Mutating a nanobody against a bacterial bleomycin resistance protein

The surface that the binder covers on this bacterial bleomycin resistance protein is made mostly of loops, with parts of helices and a short stretch of strand. Aromatic rings and prolines lie there among polar and charged side chains.

Target sequence: MKFNKTIPELPVFNLEQSKQFYLDVLKFKVEYERLEEHFVFLSKDGNQVMLEEIHDSGWNTAELTYPLGRGINLSFEISAIDSFYQEIVSKEVPLFREITISRYEGADGLIVQKEFLIQDPNGYLLRFTD

Starting nanobody (VHH) sequence: QVQLQESGGGLVQAGGSLRLSCTTSGFSIKYSIMSWFRQAPGEEREFVGAINGFGGLTDYADSVKGRFTISRDNAKNTFYLQMNSLKTEDTAVYYCARILFDPRDKDNAVWGQGTQVTVSS

Predicted complex (target, then binder):
């Protein structure tokens, strides 16, 4: 397996619950896991994230309270965003932002992409783009 | 349409227990953030506690930790607050709320009607 050059590791309140959400709702897959260390490595469409359950000896810079990840969002480029969005809506997952077309000025000209945002069980803001 | 209805309030002696229910419709509580707030006379609504996701995370205000427990029954679309070791300062109208992103964000909540809890000394 080839690791991406940047891979976020997200502390989570309950690993099994977060894992179920990412696998069952978001359709990520497990690449590997270390259950005794409460750790899982997930991927979807070339995106990679790690989840680790919060513990006292973790690398926490401050007390972790809900919602986690305040001030950031994680952007995931995915395939077939329209069908994915419809699955999310059909499961009644609350939307932070409904699917929209966004326009950004990039280095090689105008970037036009669809995107929508949801919050995971820990409060992390997840953005999905095409 | 999202709807929430609290029940289970009443009069109880200090040291006693009470269980509040919040019955919901128009959304699935399975993936929603559900919060309890309370409002004493002349005060602003204050956060009591919250549950989110698959029902694994609970968070409580310091004033109620160890005494209050939040739970839910996804099959019944019902959200609960078990209050033990009640004190007179717990007297308030208790509200359940669906809050989309930050469980303490009162400005974006969908509120129930509230249920009165009165704790006598």
């Amino acid at each position: 397996m080839k690791f991406n050059k940047t891979i976020p590791e997200l502390p989570v309140f309950n690993l099994e619950q977060s894992k179920q959400f990412y696998l069952d709702v978001l359709k990520f897959k497990v690449e590997y896991e270390r259950l005794e260390e409460h750790f899982v490595f997930l991927s979807k469409d070339g995106n990679q994230v790690m989840l680790e359950e919060i513990h006292d000896s973790g690398w926490n810079t401050a007390e972790l309270t809900y919602p986690l990840g305040r001030g950031i969002n994680l952007s995931f480029e995915i395939s077939a965003i329209d069908s994915f969005y419809q699955e999310i809506v059909s499961k009644e997952v609350p939307l932070f932002r409904e699917i929209t077309i966004s326009r950004y000025e990039g280095a090689d000209g105008l970037i036009v992409q669809k995107e929508f945002l949801i919050q995971d069980p820990n409060g992390y803001l997840l953005r999905f783009t095409d | 349409q999202v709807q929430l209805q609290e029940s289970g309030g009443g009069l109880v002696q200090a040291g006693g227990s009470l269980r509040l229910s919040c019955t919901t419709s128009g959304f699935s509580i399975k993936y929603s953030i559900m919060s309890w707030f309370r409002q004493a006379p002349g005060e602003e609504r204050e956060f009591v506690g919250a549950i989110n996701g698959f029902g694994g995370l609970t968070d409580y205000a310091d004033s109620v930790k160890g005494r209050f427990t939040i739970s839910r029954d996804n099959a019944k679309n019902t959200f609960y607050l078990q209050m033990n070791s009640l004190k007179t300062e717990d007297t308030a109208v208790y509200y359940c709320a669906r809050i989309l992103f930050d469980p303490r964000d009162k400005d974006n909540a969908v509120w129930g009607q509230g249920t009165q809890v009165t704790v006598s000394s």

All structures and outcomes here come from computation, not experiment. Residues are numbered sequentially along each chain, not by an antibody scheme. Each trial mutates the binder's recognition loops (CDR1, CDR2 and CDR3) in the incumbent, the best design so far. The starting design has no reliable placement on the target, so its contacts are unknown.

Trial 1, p.Asn52Gly/p.Gly56Ser, removes an amide and adds a hydroxyl in CDR2. With these mutations, the binder is predicted to hold the target less firmly, and the incumbent stays. The variant cannot be placed reliably either, so no contact explains the loss.

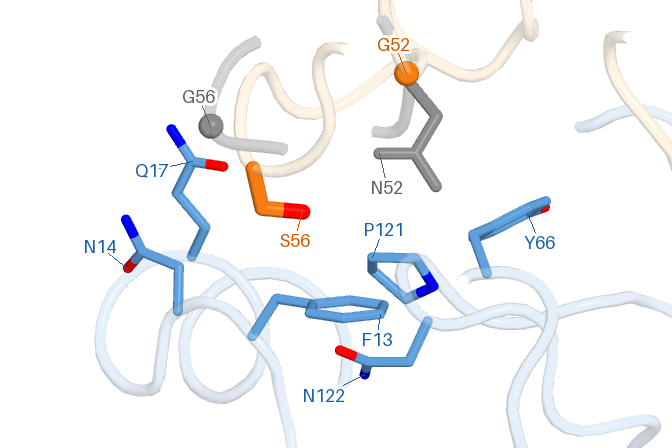
The p.Asn52Gly/p.Gly56Ser sites, with old side chains in gray, new ones in orange, and target residues including Phe13, Gln17 and Tyr66 in blue. Throughout, dashed lines are the polar contacts of just the one model drawn; the text goes by what most predictions agree on, which may be fewer bonds.

Trial 2, p.Asn52Gly/p.Phe54Tyr, removes the same amide and gives a CDR2 ring a hydroxyl. In the model, the pair appears to compromise binding and is dropped. The pose stays uncertain, and although both trials share Gly52, neither isolates it.

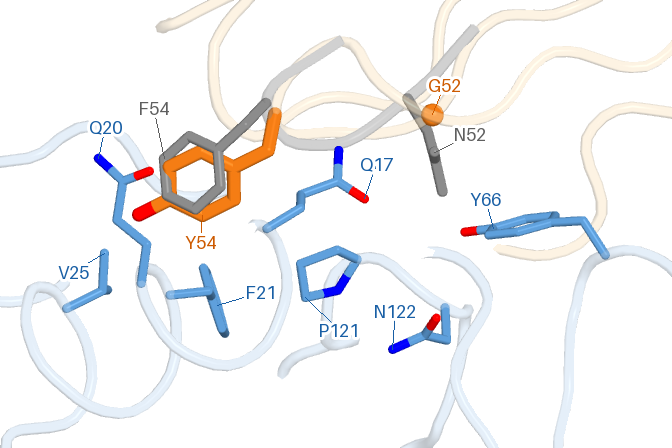
The p.Asn52Gly/p.Phe54Tyr sites with target Gln17, Phe21, Tyr66 and Pro121.

Trial 3, p.Phe54Trp/p.Leu100Thr, enlarges that ring and makes a CDR3 side chain smaller and more polar. As a result, predicted affinity is lost and the incumbent remains. No dependable contacts show which change matters.

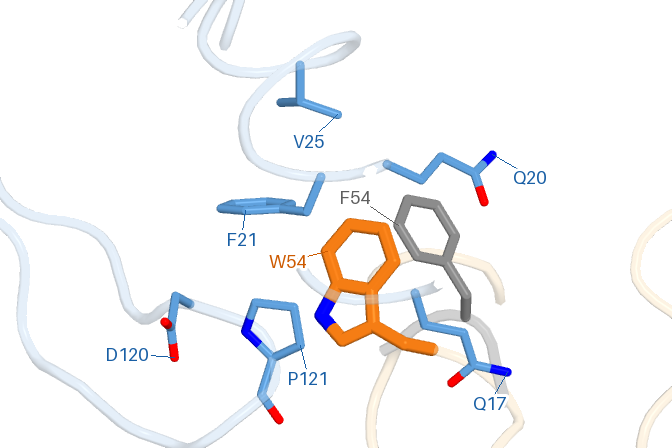
The p.Phe54Trp site with target Gln17, Phe21, Val25 and Pro121.

Trial 4, p.Gly53Met/p.Gly56Ser, gives side chains to two CDR2 glycines. With them, the binder is expected to grip less firmly, so neither is kept. Where it sits remains unresolved.

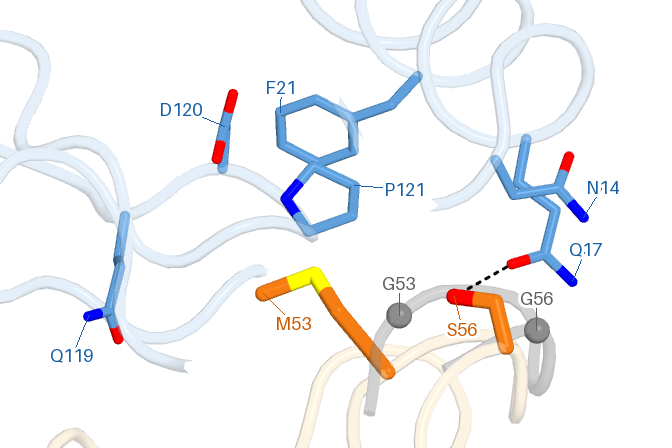
The p.Gly53Met/p.Gly56Ser sites with target Gln17, Phe21 and Pro121.

Trial 5, p.Tyr31Phe/p.Gly56Ser, takes a hydroxyl from CDR1 and adds one to CDR2. This appears to weaken computed binding and is set aside, with no trustworthy interface to suggest a cause.

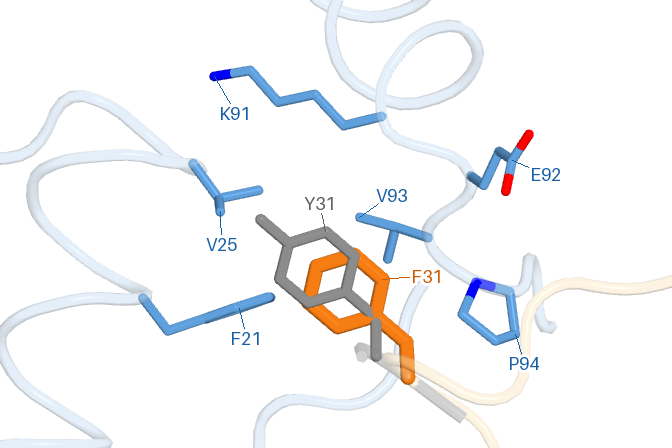
The p.Tyr31Phe site with target Phe21, Val25, Lys91 and Val93.

Trial 6, p.Leu57Gly/p.Phe101Leu, deletes a CDR2 side chain and replaces a CDR3 ring with a branched aliphatic group. Predicted affinity falls, and the incumbent stands. The placement is too doubtful to say why.

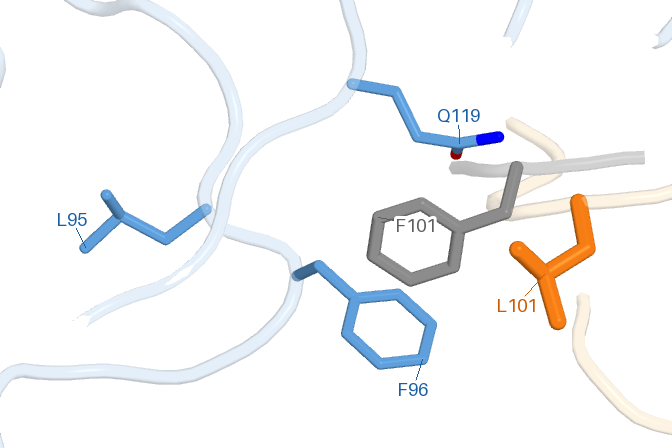
The p.Phe101Leu site with target Leu95, Phe96 and Gln119.

Trial 7, p.Ile33Ala/p.Leu57Thr, trims hydrophobic bulk from CDR1 and CDR2. With this pair, the modelled hold on the target is looser. The variant finds no convincing pose and is discarded.

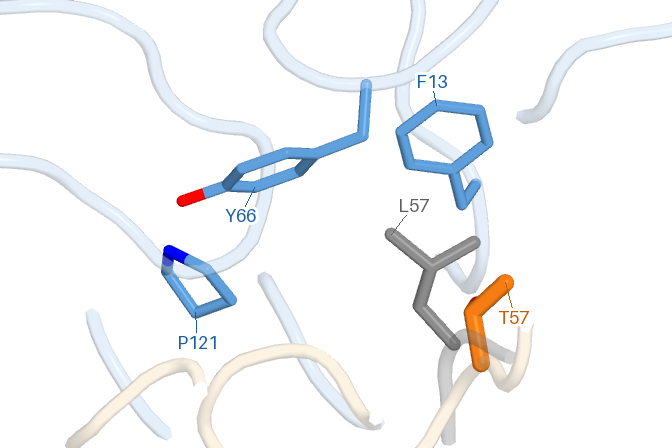
The p.Leu57Thr site with target Phe13, Tyr66 and Pro121.

Trial 8, p.Ile33Glu/p.Asp102Phe, adds a negative charge to CDR1 and trades one in CDR3 for a ring. By the calculation, it appears to compromise binding and is not carried forward. The uncertain pose allows no conclusion about charge.

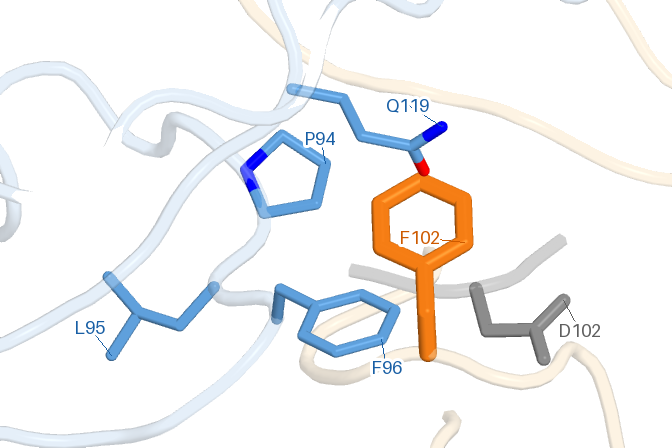
The p.Asp102Phe site with target Pro94, Leu95, Phe96 and Gln119, the old binder overlaid on the new pose.

Trial 9, p.Tyr31Ile/p.Arg98Phe, puts purely hydrophobic side chains into CDR1 and CDR3. Computed affinity is lost as a result, leaving the incumbent unchanged. Again there are no credible contacts to interpret.

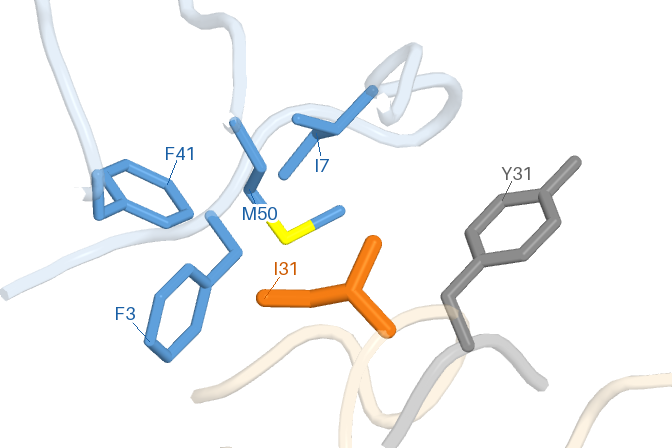
The p.Tyr31Ile site with target Phe3, Ile7, Phe41 and Met50, the old binder overlaid on the new pose.

Trial 10, p.Ser28Arg/p.Tyr31Lys, brings two positive charges into CDR1. With them, the binder is predicted to hold on less firmly, and both are dropped. Its position on the target is still unsettled.

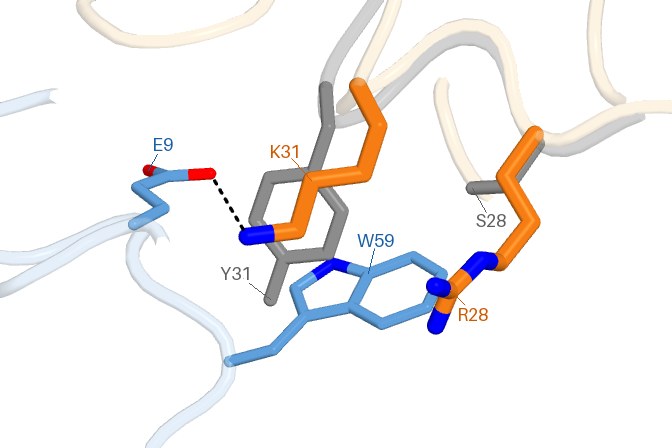
The p.Ser28Arg/p.Tyr31Lys sites with target Glu9 and Trp59, the old binder overlaid on the new pose.

Trial 11, p.Ser28His/p.Ile33Phe, adds two aromatic rings to CDR1. The pair appears to impair modelled binding and is rejected. Without a dependable pose, the reason stays open.

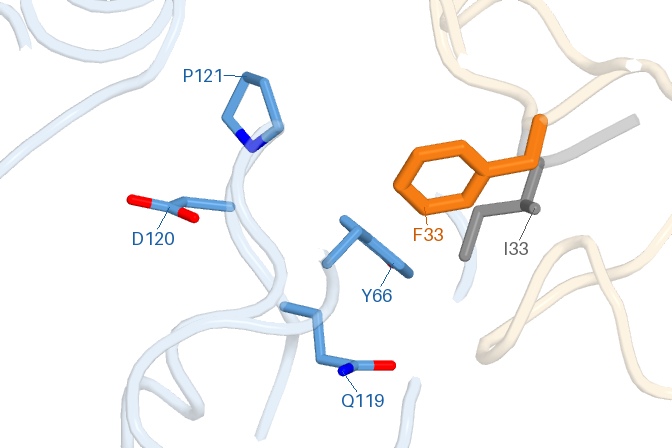
The p.Ile33Phe site with target Tyr66, Gln119, Asp120 and Pro121.

Trial 12, p.Phe54Asn/p.Gly56Ser, makes CDR2 more polar at two positions. Predicted affinity declines, with no reliable contacts to account for it, and the starting design remains the incumbent.

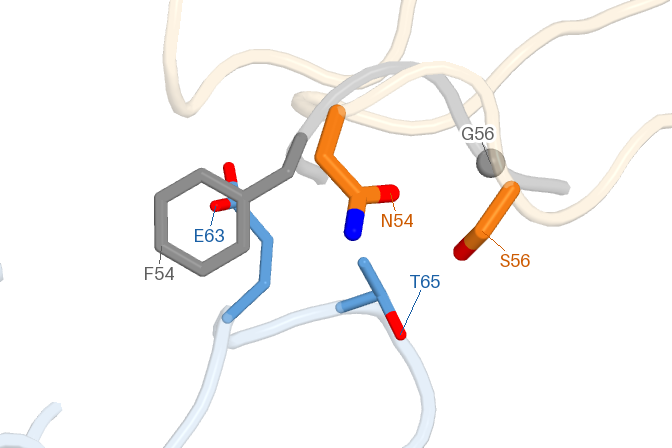
The p.Phe54Asn/p.Gly56Ser sites with target Glu63 and Thr65, the old binder overlaid on the new pose.

Trial 13, p.Gly56Ser/p.Leu57Gly, adds a hydroxyl to CDR2 and deletes the neighbouring side chain. With these mutations, the binder is predicted to hold the target far more firmly, and it becomes the incumbent. The pose is now well defined. Binder Ser56 rests against target Phe13 and hydrogen bonds to Gln17 in a target helix, while binder Gly57 only grazes target Phe13 and Tyr66.

Plausibly, losing the leucine gives the loop the room or flexibility to bring the serine hydroxyl up to the glutamine amide. Neither mutation can take sole credit. Ser56 appears in the less favoured variants of trials 1, 4, 5 and 12, and Gly57 in that of trial 6, so the two may need each other, or their earlier partners may mask a benefit.

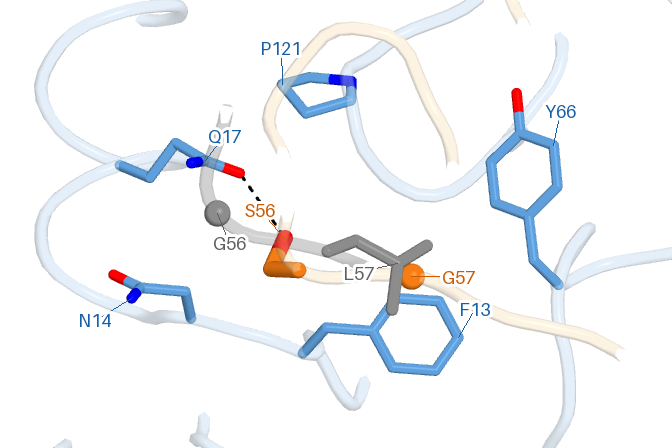
The p.Gly56Ser/p.Leu57Gly sites with target Phe13, Gln17 and Tyr66.

Trial 14, p.Ser56Gly/p.Phe101Tyr, removes the serine that meets target Phe13 and Gln17, and adds a hydroxyl to the CDR3 ring lying against target Pro94, Leu95, Phe96 and Gln119. In the model, this appears to compromise binding severely, so the incumbent keeps Ser56 and Phe101. The variant can no longer be placed reliably. Loss of the serine's hydrogen bond is a likely contributor, which would fit the idea that Gly57 is not enough alone. A tyrosine hydroxyl could also be costly to bury against a largely nonpolar patch, and this trial cannot separate the two effects.

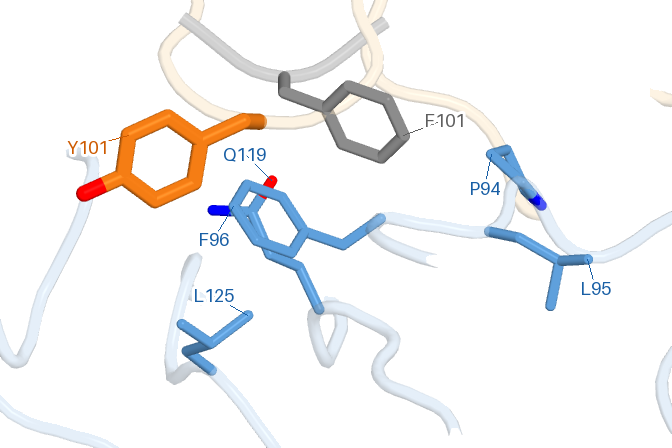
The p.Phe101Tyr site with target Pro94, Leu95, Phe96 and Gln119.

Trial 15, p.Ile33Pro/p.Gly53Met, replaces a CDR1 isoleucine that leans on target Tyr66 and a CDR2 glycine with no consistent target contact. As a result, predicted affinity is gained, and this variant becomes the incumbent. Binder Pro33 only brushes target Tyr66, but binder Met53 settles against target Phe21 and Pro121. Other CDR1 contacts shift too: binder Ser28 now presses on target Glu92, and binder Tyr31 leaves target Glu92 and Pro94 for Val25 and Lys91.

A flexible, nonpolar methionine suits a surface formed by a phenyl ring and a proline, while the binder's new proline may reshape CDR1. Either could underlie the gain. Met53 also appears in the unfavourable trial 4, where Leu57 and Ile33 are still present, so any benefit probably depends on its surroundings.

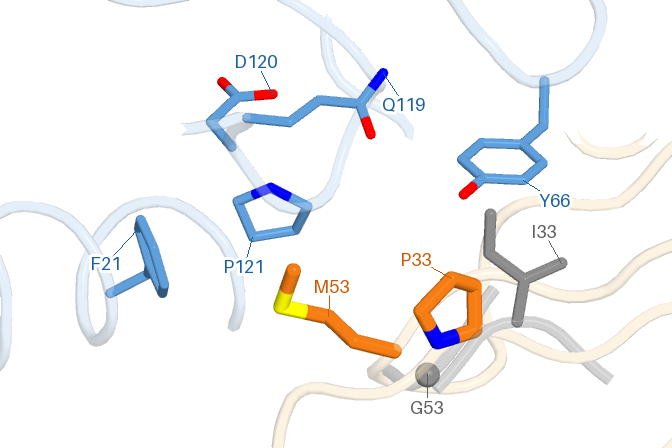
The p.Ile33Pro/p.Gly53Met sites with target Phe21, Tyr66 and Pro121.

The best design overall carries p.Ile33Pro/p.Gly53Met/p.Gly56Ser/p.Leu57Gly, from trials 13 and 15. It has a confidently modelled interface and is predicted to bind far better than the start.

Final sequence: QVQLQESGGGLVQAGGSLRLSCTTSGFSIKYSPMSWFRQAPGEEREFVGAINMFGSGTDYADSVKGRFTISRDNAKNTFYLQMNSLKTEDTAVYYCARILFDPRDKDNAVWGQGTQVTVSS

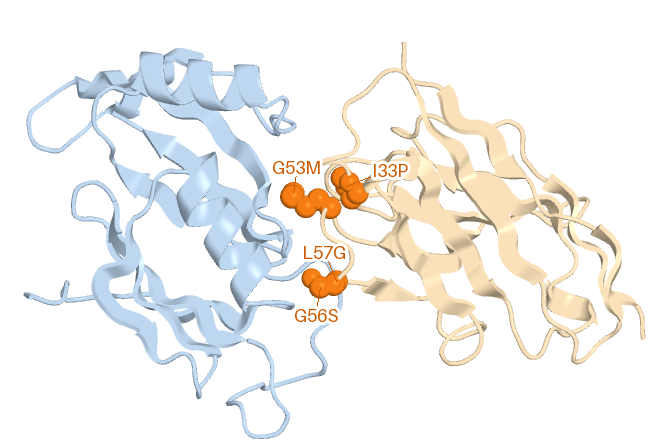
The whole final complex, with the target in pale blue, the binder in pale orange and the side chains that differ from the start as orange spheres.

Against this target, the predictions favour a CDR2 that combines nonpolar packing with well-placed hydrogen bonds. Hydrophobic Met53 and Phe54 of the binder cover target Phe21 and Pro121. Small, polar Ser56, with glycine beside it at 57, hydrogen bonds to target Gln17, as does the backbone of binder Phe54. Binder Asn52 bonds to the backbone of target Pro121 and joins binder Ala50 and Pro103 around target Tyr66. Binder Thr58 pairs backbone to backbone with that tyrosine, and binder Asp59 lies against target Thr65.

In CDR3, the favoured design keeps nonpolar Leu100 on target Pro94, and Phe101 on target Pro94 to Phe96, with a backbone hydrogen bond to target Gln119. In CDR1, it keeps a small hydroxyl at 28 to bond with target Glu92, an aromatic ring at 31 against target Phe21, Val25, Lys91 and Val93, and proline at 33.

The predictions argue against splitting the binder's Ser56 and Gly57 pair. They also disfavour every tested variant that replaces binder Ser28, Tyr31, Asn52, Phe54, Arg98, Leu100, Phe101 or Asp102. Those replacements all come in pairs and lack reliable poses, so they are grounds for caution and do not show that each residue is essential.